# Substitutions in a minibinder against a bacterial methyltransferase-type DNA-binding domain

A phenylalanine near the target's N-terminus marked the binding site, which also held a tyrosine, a histidine and several basic side chains. The target was a bacterial methylated-DNA-[protein]-cysteine S-methyltransferase DNA binding domain-containing protein, possibly represented by one domain, and the binder was an 81-residue helical miniprotein. None of the binders was made or assayed; all structures and binding effects were computed.

Target sequence: MTKFQNTFDRAVWKIVSEIPRGRVMSYGDVARAAGYPRHARMVSKAISRSQETLPWYRVVRSDRTLAFEYGSDAYQKQQKLLKNEGVKIINKKVLSAESEKDKDLDEILWGPSDI

Starting binder sequence: SDEEFEDYMFAVLSEVAGGQMSEAERRDLTLELRDAGRYAAEQGDTEFREVYRDVVEVYAEDFGLSEETIEIILDALDELQ

Predicted complex (target, then binder):
Amino acid sequence: MTKFQNTFDRAVWKIVSEIPRGRVMSYGDVARAAGYPRHARMVSKAISRSQETLPWYRVVRSDRTLAFEYGSDAYQKQQKLLKNEGVKIINKKVLSAESEKDKDLDEILWGPSDI
Amino acid sequence: SDEEFEDYMFAVLSEVAGGQMSEAERRDLTLELRDAGRYAAEQGDTEFREVYRDVVEVYAEDFGLSEETIEIILDALDELQ
């Protein structure tokens, strides 16, 4: 492991570990918050290298879709873990963590409501 | 210089990956390689081919580049010393 990869991974691990239950971030936002805005594509590999369990399932694509192919085992696992935290996925996109019985999609938010 | 790195690597990528990656995607990879090399140097890395391989392999997976293409790109990066 190169020194750059180690430094990058540690920064990513810190950001991901701090995503609150019921909230999500995009890969781009994780990379930006870690201080490596051009390296969003490297984020998933960094997460997979963690020896500690990270809330990897709280990281999604910038369009709020899950990172894995629809119907795959990984997709289903991420979907289940997010659902267990109150996150809704409608039309393959992450919605507000609160259970919105309201059918108005304009109220869709990423993860739970504010503080 | 950064311009020399960028021009050379963009030209290499256009030659070997132009069928798989758009101009914007090749530009993104060029800049990501430049930044990865700079970060690695700042951290005291000496295994630059390994640093670059990590970046190139992610793009290869995303855009379907062959192992032969990966090695050509890495060989070109080695020549920029």
């Amino acid at each position: 492991m190169t020194k750059f990869q180690n430094t990058f991974d540690r920064a990513v691990w810190k950001i991901v570990s701090e995503i609150p239950r019921g909230r999500v971030m995009s890969y781009g936002d994780v990379a930006r918050a870690a201080g490596y805005p051009r390296h969003a594509r490297m984020v998933s590999k960094a997460i997979s290298r963690s020896q500690e369990t990270l809330p990897w399932y709280r990281v999604v694509r910038s369009d709020r879709t899950l990172a894995f192919e629809y119907g795959s085992d990984a997709y289903q696992k991420q979907q289940k873990l997010l659902k267990n935290e109150g996150v809704k996925i409608i039309n393959k996109k992450v919605l507000s963590a609160e259970s919105e019985k309201d059918k108005d999609l304009d109220e869709i938010l990423w993860g739970p409501s504010d503080i | 210089s950064d311009e020399e790195f960028e021009d050379y690597m963009f030209a290499v990528l256009s030659e070997v990956a132009g069928g798989q990656m758009s101009e914007a995607e090749r530009r993104d990879l060029t800049l990501e390689l430049r930044d990865a090399g700079r970060y690695a140097a700042e951290q005291g890395d000496t295994e630059f081919r390994e640093v670059y391989r990590d970046v190139v392999e992610v793009y290869a997976e995303d855009f379907g580049l062959s192992e032969e293409t990966i090695e050509i790109i890495l060989d070109a990066l080695d020549e920029l010393q």

Each step altered the parent, meaning the best design up to that point, and was compared with it.

## Step 1. Arg34Phe

Arg34, on binder helix 2, lay near the similarly charged target Arg38. Arg34Phe appeared to enhance predicted affinity and was carried forward. Phe34 made no lasting target contact, so the gain probably came from relieving charge repulsion. Nearby, binder Glu32 gained a hydrogen bond to target His39.

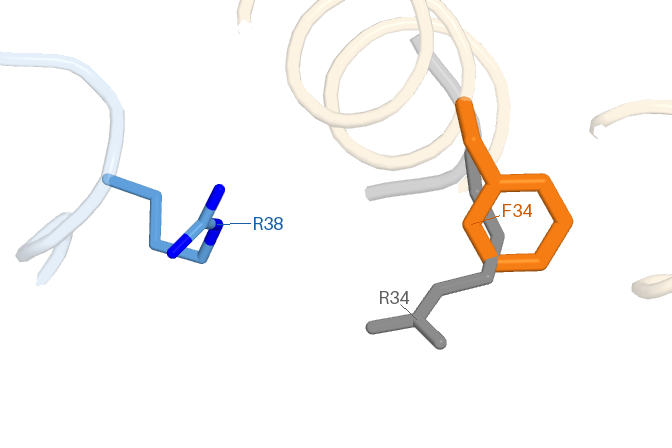
Arg34Phe beside target Arg38, with the old side chain in gray, the new one in orange and the target in blue. Here and below, any dashes link polar atoms that lie close in one sampled model; the description keeps to bonds found in a majority of the models.

## Step 2. Gln20Asn and Glu32Ala

This step examined Gln20Asn, in a loop with no stable target contact, and Glu32Ala, which removed the helix 2 side chain bonded to target His39. Modelled binding was enhanced, and both substitutions entered the parent.

Asn20 stayed out of the interface, and Ala32 only grazed target Arg38, His39 and Met42. Binder Asp28 and Glu61 gained salt bridges to target Arg41 and Lys45, respectively. A smaller residue at position 32 may have let the helices settle better, although neither substitution was assessed alone.

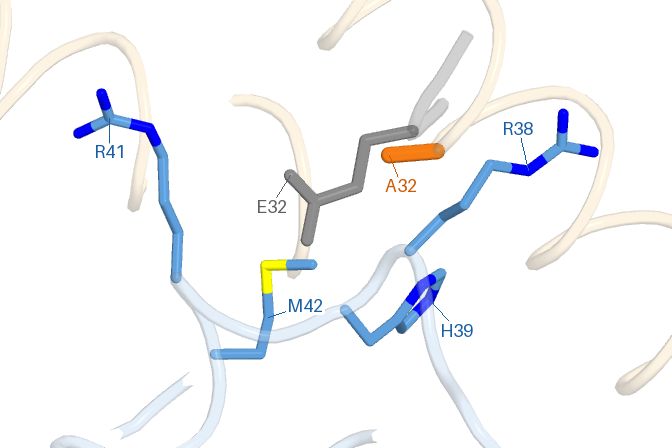
Glu32Ala with target Arg38, His39, Arg41 and Met42.

## Step 3. Ala32Ser and Tyr39Ala

On helix 2, Ala32 brushed the target, while Tyr39 rested against target Phe4 and Tyr36. With Ala32Ser and Tyr39Ala, the predicted interaction was severely undermined, and the parent was kept. Ser32 hydrogen-bonded to target His39, but Ala39 reached only Phe4. The new polar bonding probably could not offset the lost aromatic packing, though the serine may have carried its own cost.

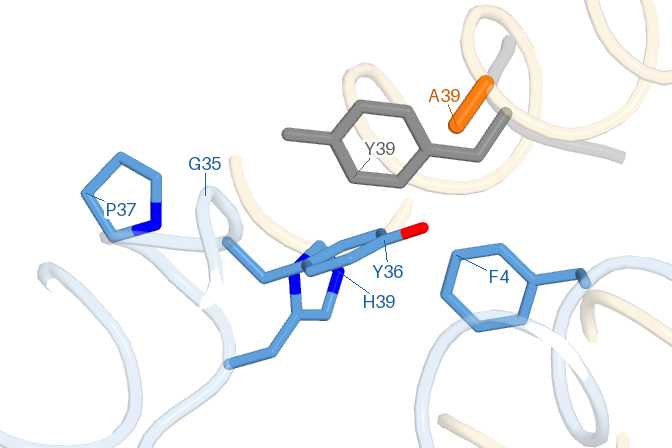
Tyr39Ala with target Phe4, Tyr36 and His39.

## Step 4. Gln43Met

Gln43, late in helix 2, lay against target Lys3, Phe4 and Thr7 and hydrogen-bonded to the threonine. In the Gln43Met variant, computed affinity increased, making it the new parent. Met43 kept the same neighbors without the hydrogen bond. Binder Ala36 now met target Phe4, and binder Tyr39 and the Ala32 backbone engaged target His39. In this background, a nonpolar side chain apparently suited the surface around the phenylalanine better than an amide.

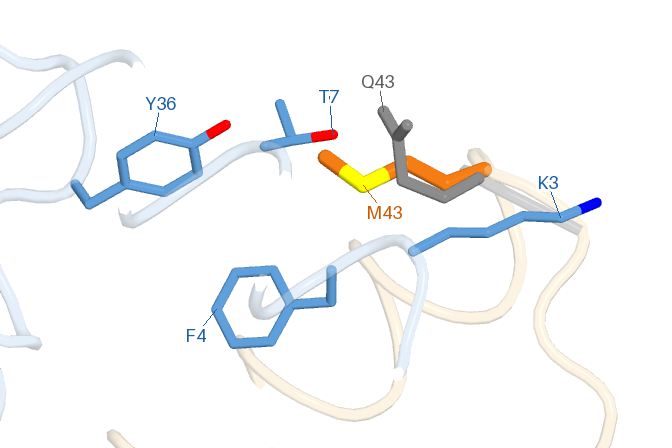
Gln43Met with target Lys3, Phe4, Thr7 and Tyr36.

## Step 5. Leu31Glu and Asp54Tyr

Leu31 on helix 2 leaned on target Arg38, and Asp54 on helix 3 hydrogen-bonded to target Gln5. For Leu31Glu with Asp54Tyr, predicted affinity was down, and the pair was dropped. Glu31 formed a salt bridge with Arg38, while Tyr54 spread over target Phe4, Gln5, Phe8 and Met42 and hydrogen-bonded to Asp9 and Arg49. These added contacts did not explain the decline.

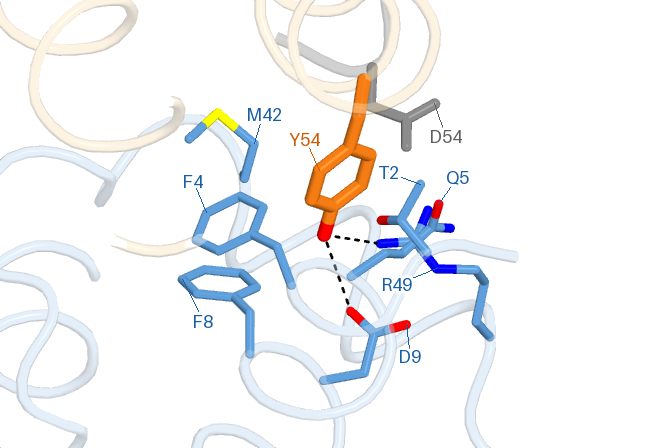
Asp54Tyr with target Phe4, Gln5, Phe8, Asp9, Met42 and Arg49.

## Step 6. Tyr39Phe

Binder Tyr39 sat among target Phe4, Tyr36 and His39. Tyr39Phe seemed to leave predicted affinity intact, and the parent stood. Phenylalanine touched the same residues, suggesting that the hydroxyl added little to the ring's contribution.

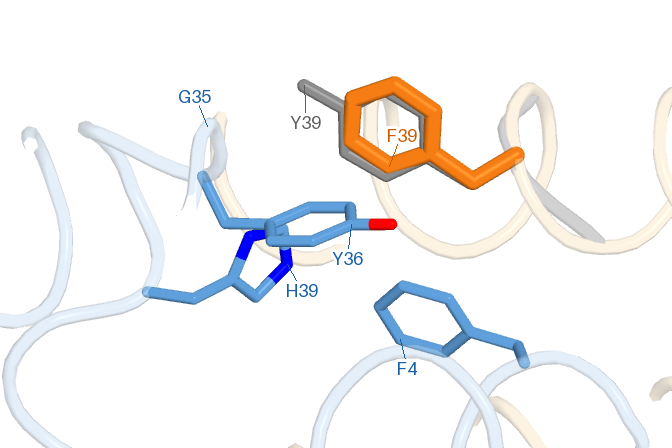
Tyr39Phe with target Phe4, Gly35, Tyr36 and His39.

## Step 7. Asp45Trp

Here Asp45Trp was examined, in the loop between helices 2 and 3. The aspartate had contacted target Thr2 and Lys3 and hydrogen-bonded to the backbone of Lys3 and Phe4. Modelled binding was diminished, so Asp45 was retained. Trp45 lay against target Lys3, Phe4 and Thr7 without those bonds. A carboxylate can cap the exposed amides at the start of a helix, a role that extra bulk probably could not replace.

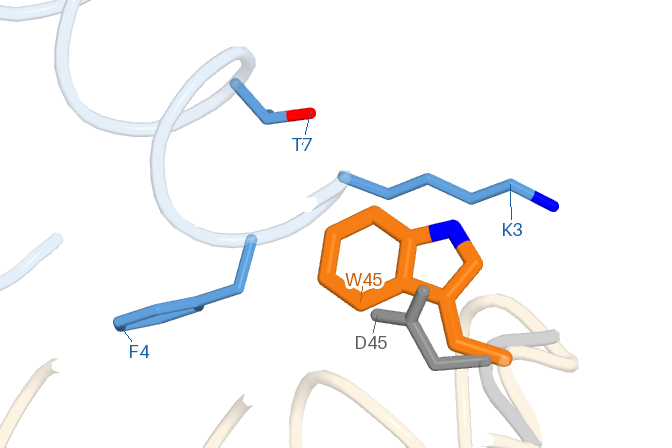
Asp45Trp with target Lys3, Phe4 and Thr7, the old binder overlaid on the new pose.

## Step 8. Ala32Leu and Asp54Lys

The backbone of binder Ala32 bonded to target His39, and binder Asp54 to target Gln5. Ala32Leu and Asp54Lys together greatly undermined the predicted interaction and were discarded. The variant could not be placed reliably on the target. Crowding by leucine and repulsion between lysine and the basic site were both plausible, but no contacts were available to distinguish them.

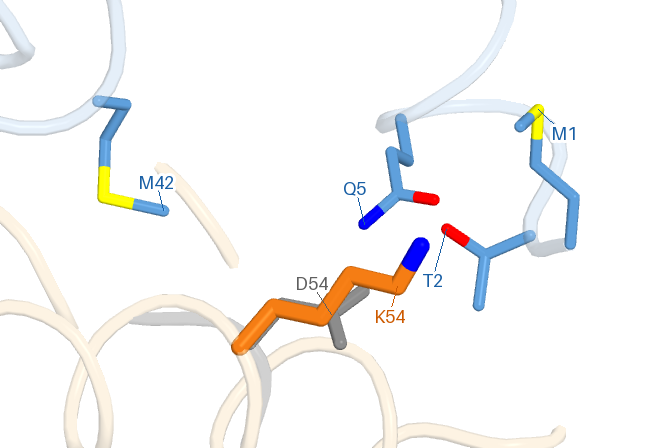
Asp54Lys with target Met1, Thr2, Gln5 and Met42, the variant overlaid on the parent's pose.

## Step 9. Leu31Pro and Ala40Leu

On helix 2, Leu31 contacted target Arg38, and Ala40 only just reached target Phe4. In the variant carrying Leu31Pro and Ala40Leu, computed affinity fell far below that of the parent, which was kept. No dependable binding geometry emerged. Proline can distort a helix and leucine can overfill an alanine's space, but this step alone could not assign the cause.

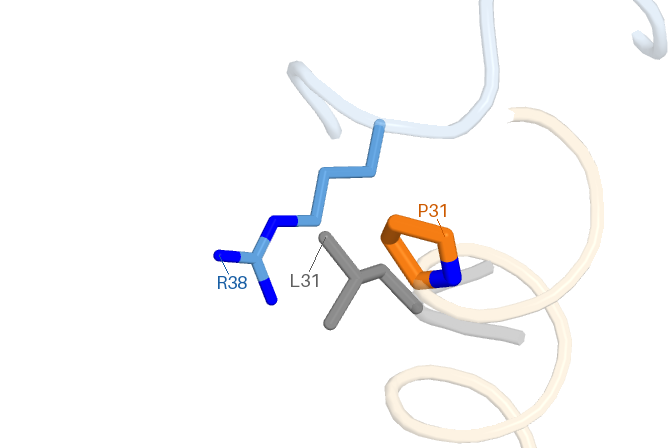
Leu31Pro with target Arg38, the variant overlaid on the parent's pose.

## Step 10. Val55Phe

Val55 on helix 3 touched target Met42. Predicted affinity was essentially flat for Val55Phe, which was not adopted. The ring also reached target Phe4 and His39, while binder Glu61 lost its salt bridge to target Lys45. The position evidently had room, and the gains and losses may have cancelled.

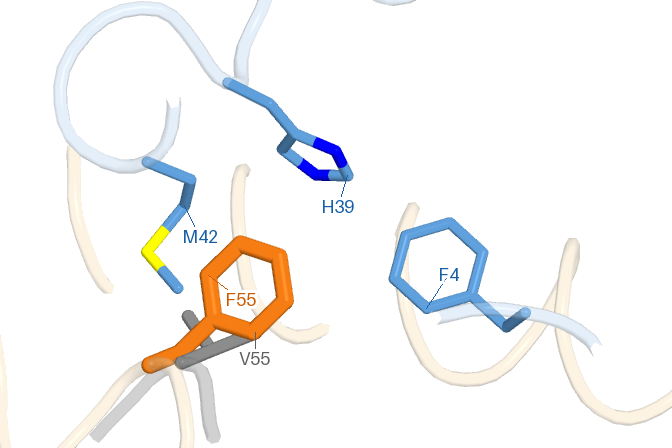
Val55Phe with target Phe4, His39 and Met42.

## Step 11. Asp45Thr

The binder's loop residue Asp45 held the target backbone at Lys3 and Phe4. Asp45Thr appeared to diminish predicted affinity sharply and was rejected. Thr45 made no persistent target contact, although binder Glu47 picked up a backbone bond to target Lys3. As with tryptophan, losing the aspartate's hydrogen bonds was the likely cost.

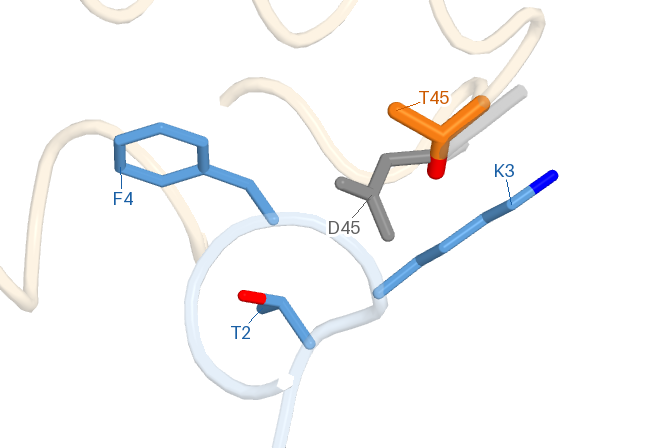
Asp45Thr with target Thr2, Lys3 and Phe4.

## Step 12. Val58Trp

This step examined Val58Trp, at a helix 3 position seated against target Arg41 and Met42. Modelled binding was greatly diminished, and valine stayed. Trp58 added contact with target Lys45, but binder Asp28 and Glu61 lost their salt bridges and Val55 parted from target Met42. The large indole probably displaced neighboring interactions.

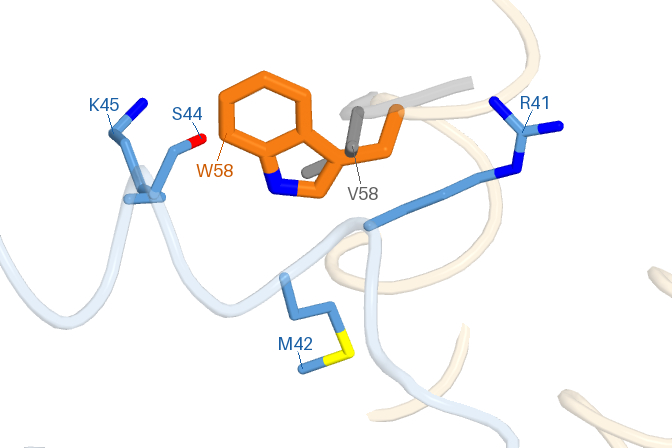
Val58Trp with target Arg41, Met42, Ser44 and Lys45.

## Step 13. Leu31Ala

Binder Leu31 lay alongside target Arg38. After Leu31Ala, the predicted interaction was largely undisturbed, and the parent remained. Alanine still touched the arginine, implying that the longer side chain contributed little.

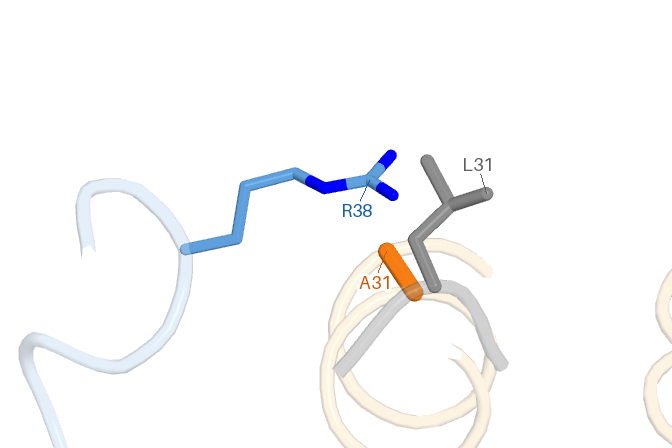
Leu31Ala with target Arg38.

## Step 14. Tyr39Ala

The ring of binder Tyr39 contacted target Phe4, Tyr36 and His39. With Tyr39Ala alone, computed affinity decreased relative to the parent, so tyrosine was kept. Ala39 retained only the Phe4 contact. Given the tolerance of phenylalanine in step 6, the ring appeared to matter because it spanned the target's aromatic patch.

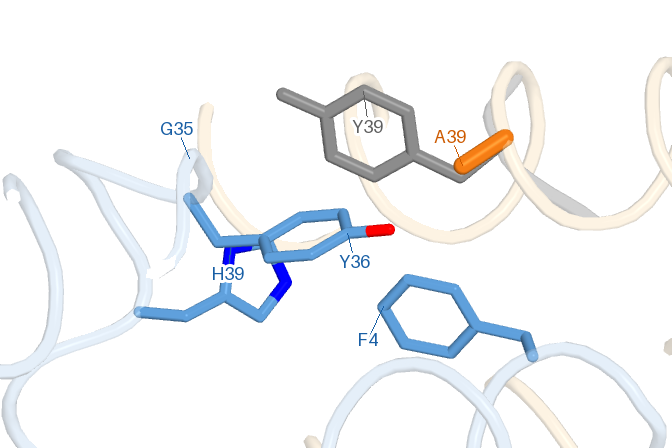
Tyr39Ala with target Phe4, Gly35, Tyr36 and His39.

## Step 15. Glu50Gln and Asp54Lys

On helix 3, Glu50 touched target Thr2 and Asp54 bonded to target Gln5. For Glu50Gln with Asp54Lys, predicted affinity was steeply down, and neither was retained.

The binder adopted a different pose, with Gln50 hydrogen-bonded to target Arg38, and Lys54 bonded to the backbone of target Gly35 beside Tyr36 and His39. Making this face less acidic may have disfavored its original placement on a basic site. Both Lys54 variants fared poorly, but each carried a second substitution.

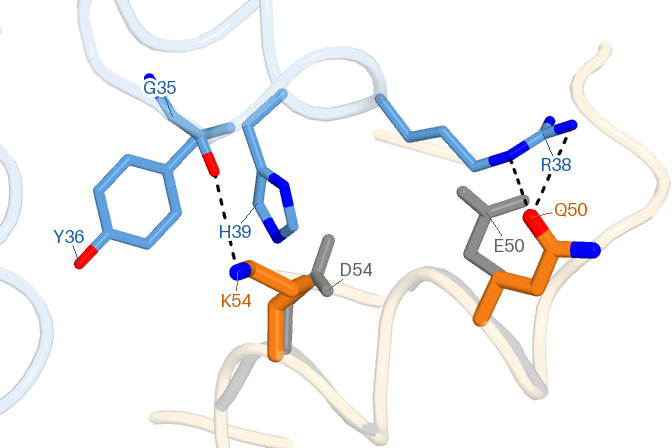
Asp54Lys and Glu50Gln with target Gly35, Tyr36, Arg38 and His39, the old binder overlaid on the new pose.

## Step 16. Leu31Asp and Tyr59Gln

Binder Leu31 met target Arg38, and Tyr59 on helix 3 lay against target Arg41. Leu31Asp with Tyr59Gln seemed to diminish predicted affinity, and the pair was set aside. Asp31 formed a salt bridge with Arg38 and Gln59 hydrogen-bonded to Arg41, but binder Asp28 lost its bridge to that residue and Val55 left target Met42. The tyrosine ring may have helped position the arginine, although the two effects were not separated.

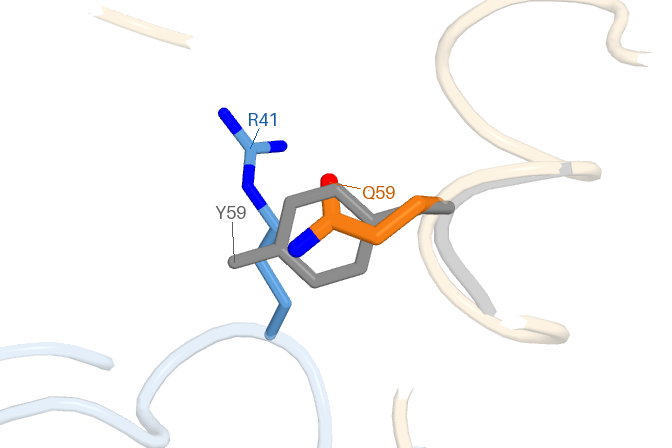
Tyr59Gln with target Arg41.

## Step 17. Asp28Glu

Here Asp28Glu was examined, lengthening the helix 2 acid paired with target Arg41. Modelled binding was essentially unaffected, and the parent stood. Glu28 preserved the salt bridge and added some packing, suggesting that either length could deliver the charge.

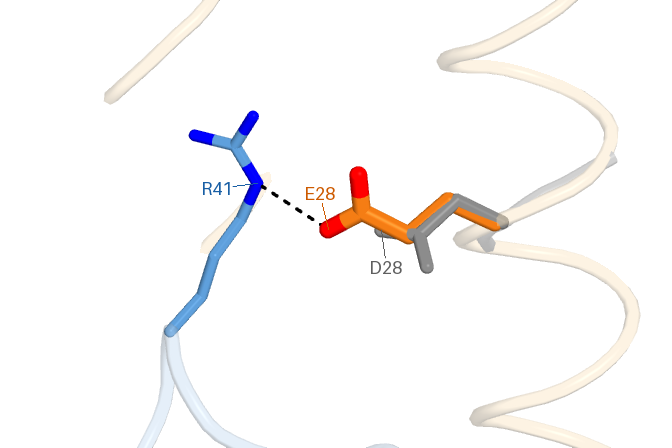
Asp28Glu with target Arg41.

## Step 18. Met43Gln and Val55Phe

Binder Met43 covered target Lys3, Phe4 and Thr7, and binder Val55 touched target Met42. Met43Gln and Val55Phe together left the predicted interaction about as strong as before, and the parent was unchanged. Gln43 hydrogen-bonded to Thr7 but lost the other contacts, while Phe55 extended to target Phe4 and His39. Because glutamine had been inferior in step 4, the new ring may have compensated around Phe4, despite offering no gain alone.

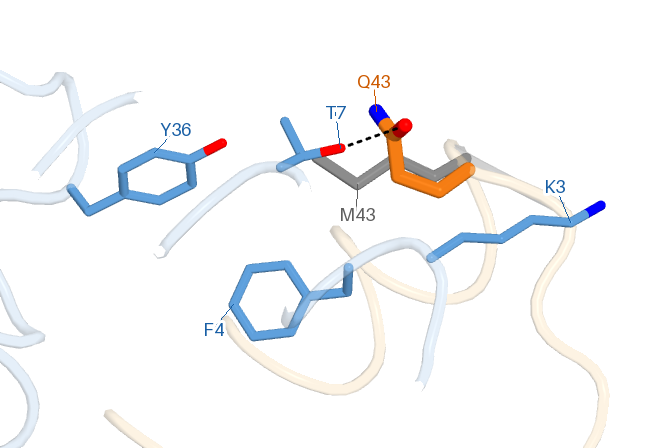
Met43Gln with target Lys3, Phe4, Thr7 and Tyr36.

## Step 19. Leu31Pro

Binder Leu31, next to target Arg38, was replaced on its own. In the Leu31Pro variant, computed affinity roughly matched that of the parent, which was retained. Pro31 still touched the arginine, and binder Glu6 gained a salt bridge to it. This tolerance pointed to Ala40Leu, alone or in combination with proline, as the likely source of the loss in step 9.

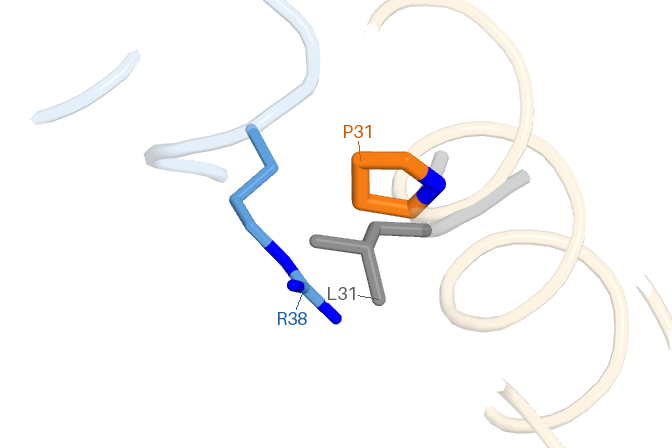
Leu31Pro with target Arg38.

## The best design and the target's preferences

The design from step 4 ranked best, with predicted binding far better than that of the starting binder. It carried Gln20Asn, Glu32Ala, Arg34Phe and Gln43Met, and its interface was modelled with confidence.

Final binder sequence: SDEEFEDYMFAVLSEVAGGNMSEAERRDLTLALFDAGRYAAEMGDTEFREVYRDVVEVYAEDFGLSEETIEIILDALDELQ

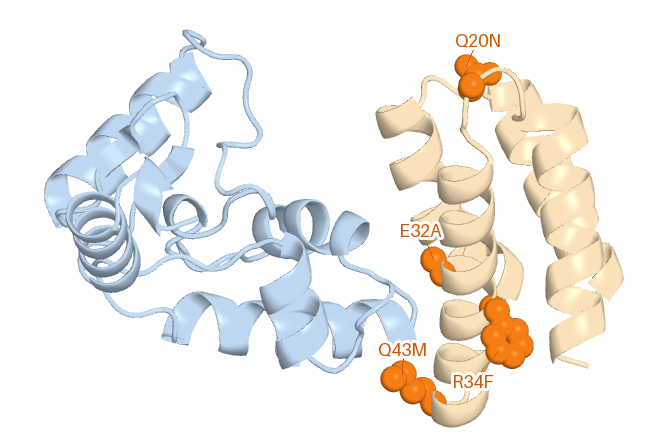
The final complex, with the target in pale blue, the binder in pale orange and the side chains that differ from the start as orange spheres.

The predictions favored nonpolar packing around target Phe4, combined with hydrogen bonds to the adjacent backbone. On the binder, this meant an aromatic ring at position 39, either tyrosine or phenylalanine, and aspartate at 45. Methionine was preferred at 43, although glutamine served about as well when position 55 was phenylalanine. Against target Met42, binder position 55 accepted valine or phenylalanine, whereas 58 strongly favored valine over tryptophan.

Acidic residues complemented the basic part of the site. In the best model, binder Asp35 paired with target Arg38, binder Asp28 and Asp62 with target Arg41, and binder Glu61 with target Lys45. Of these acids only Asp28 was varied, and glutamate did about as well. Binder Tyr59 and Phe63 added aromatic packing against target Arg41, while binder position 31 was permissive, accepting leucine, alanine or proline.

The predictions disfavored arginine at binder position 34, removal of the ring at 39, replacement of Asp45 and great bulk at 58. Less certain evidence from paired substitutions favored keeping alanine at 32 and 40, acids at 50 and 54, and tyrosine at 59. Additional contacts did not by themselves improve predicted binding, particularly when they came at the expense of existing hydrogen bonds or salt bridges.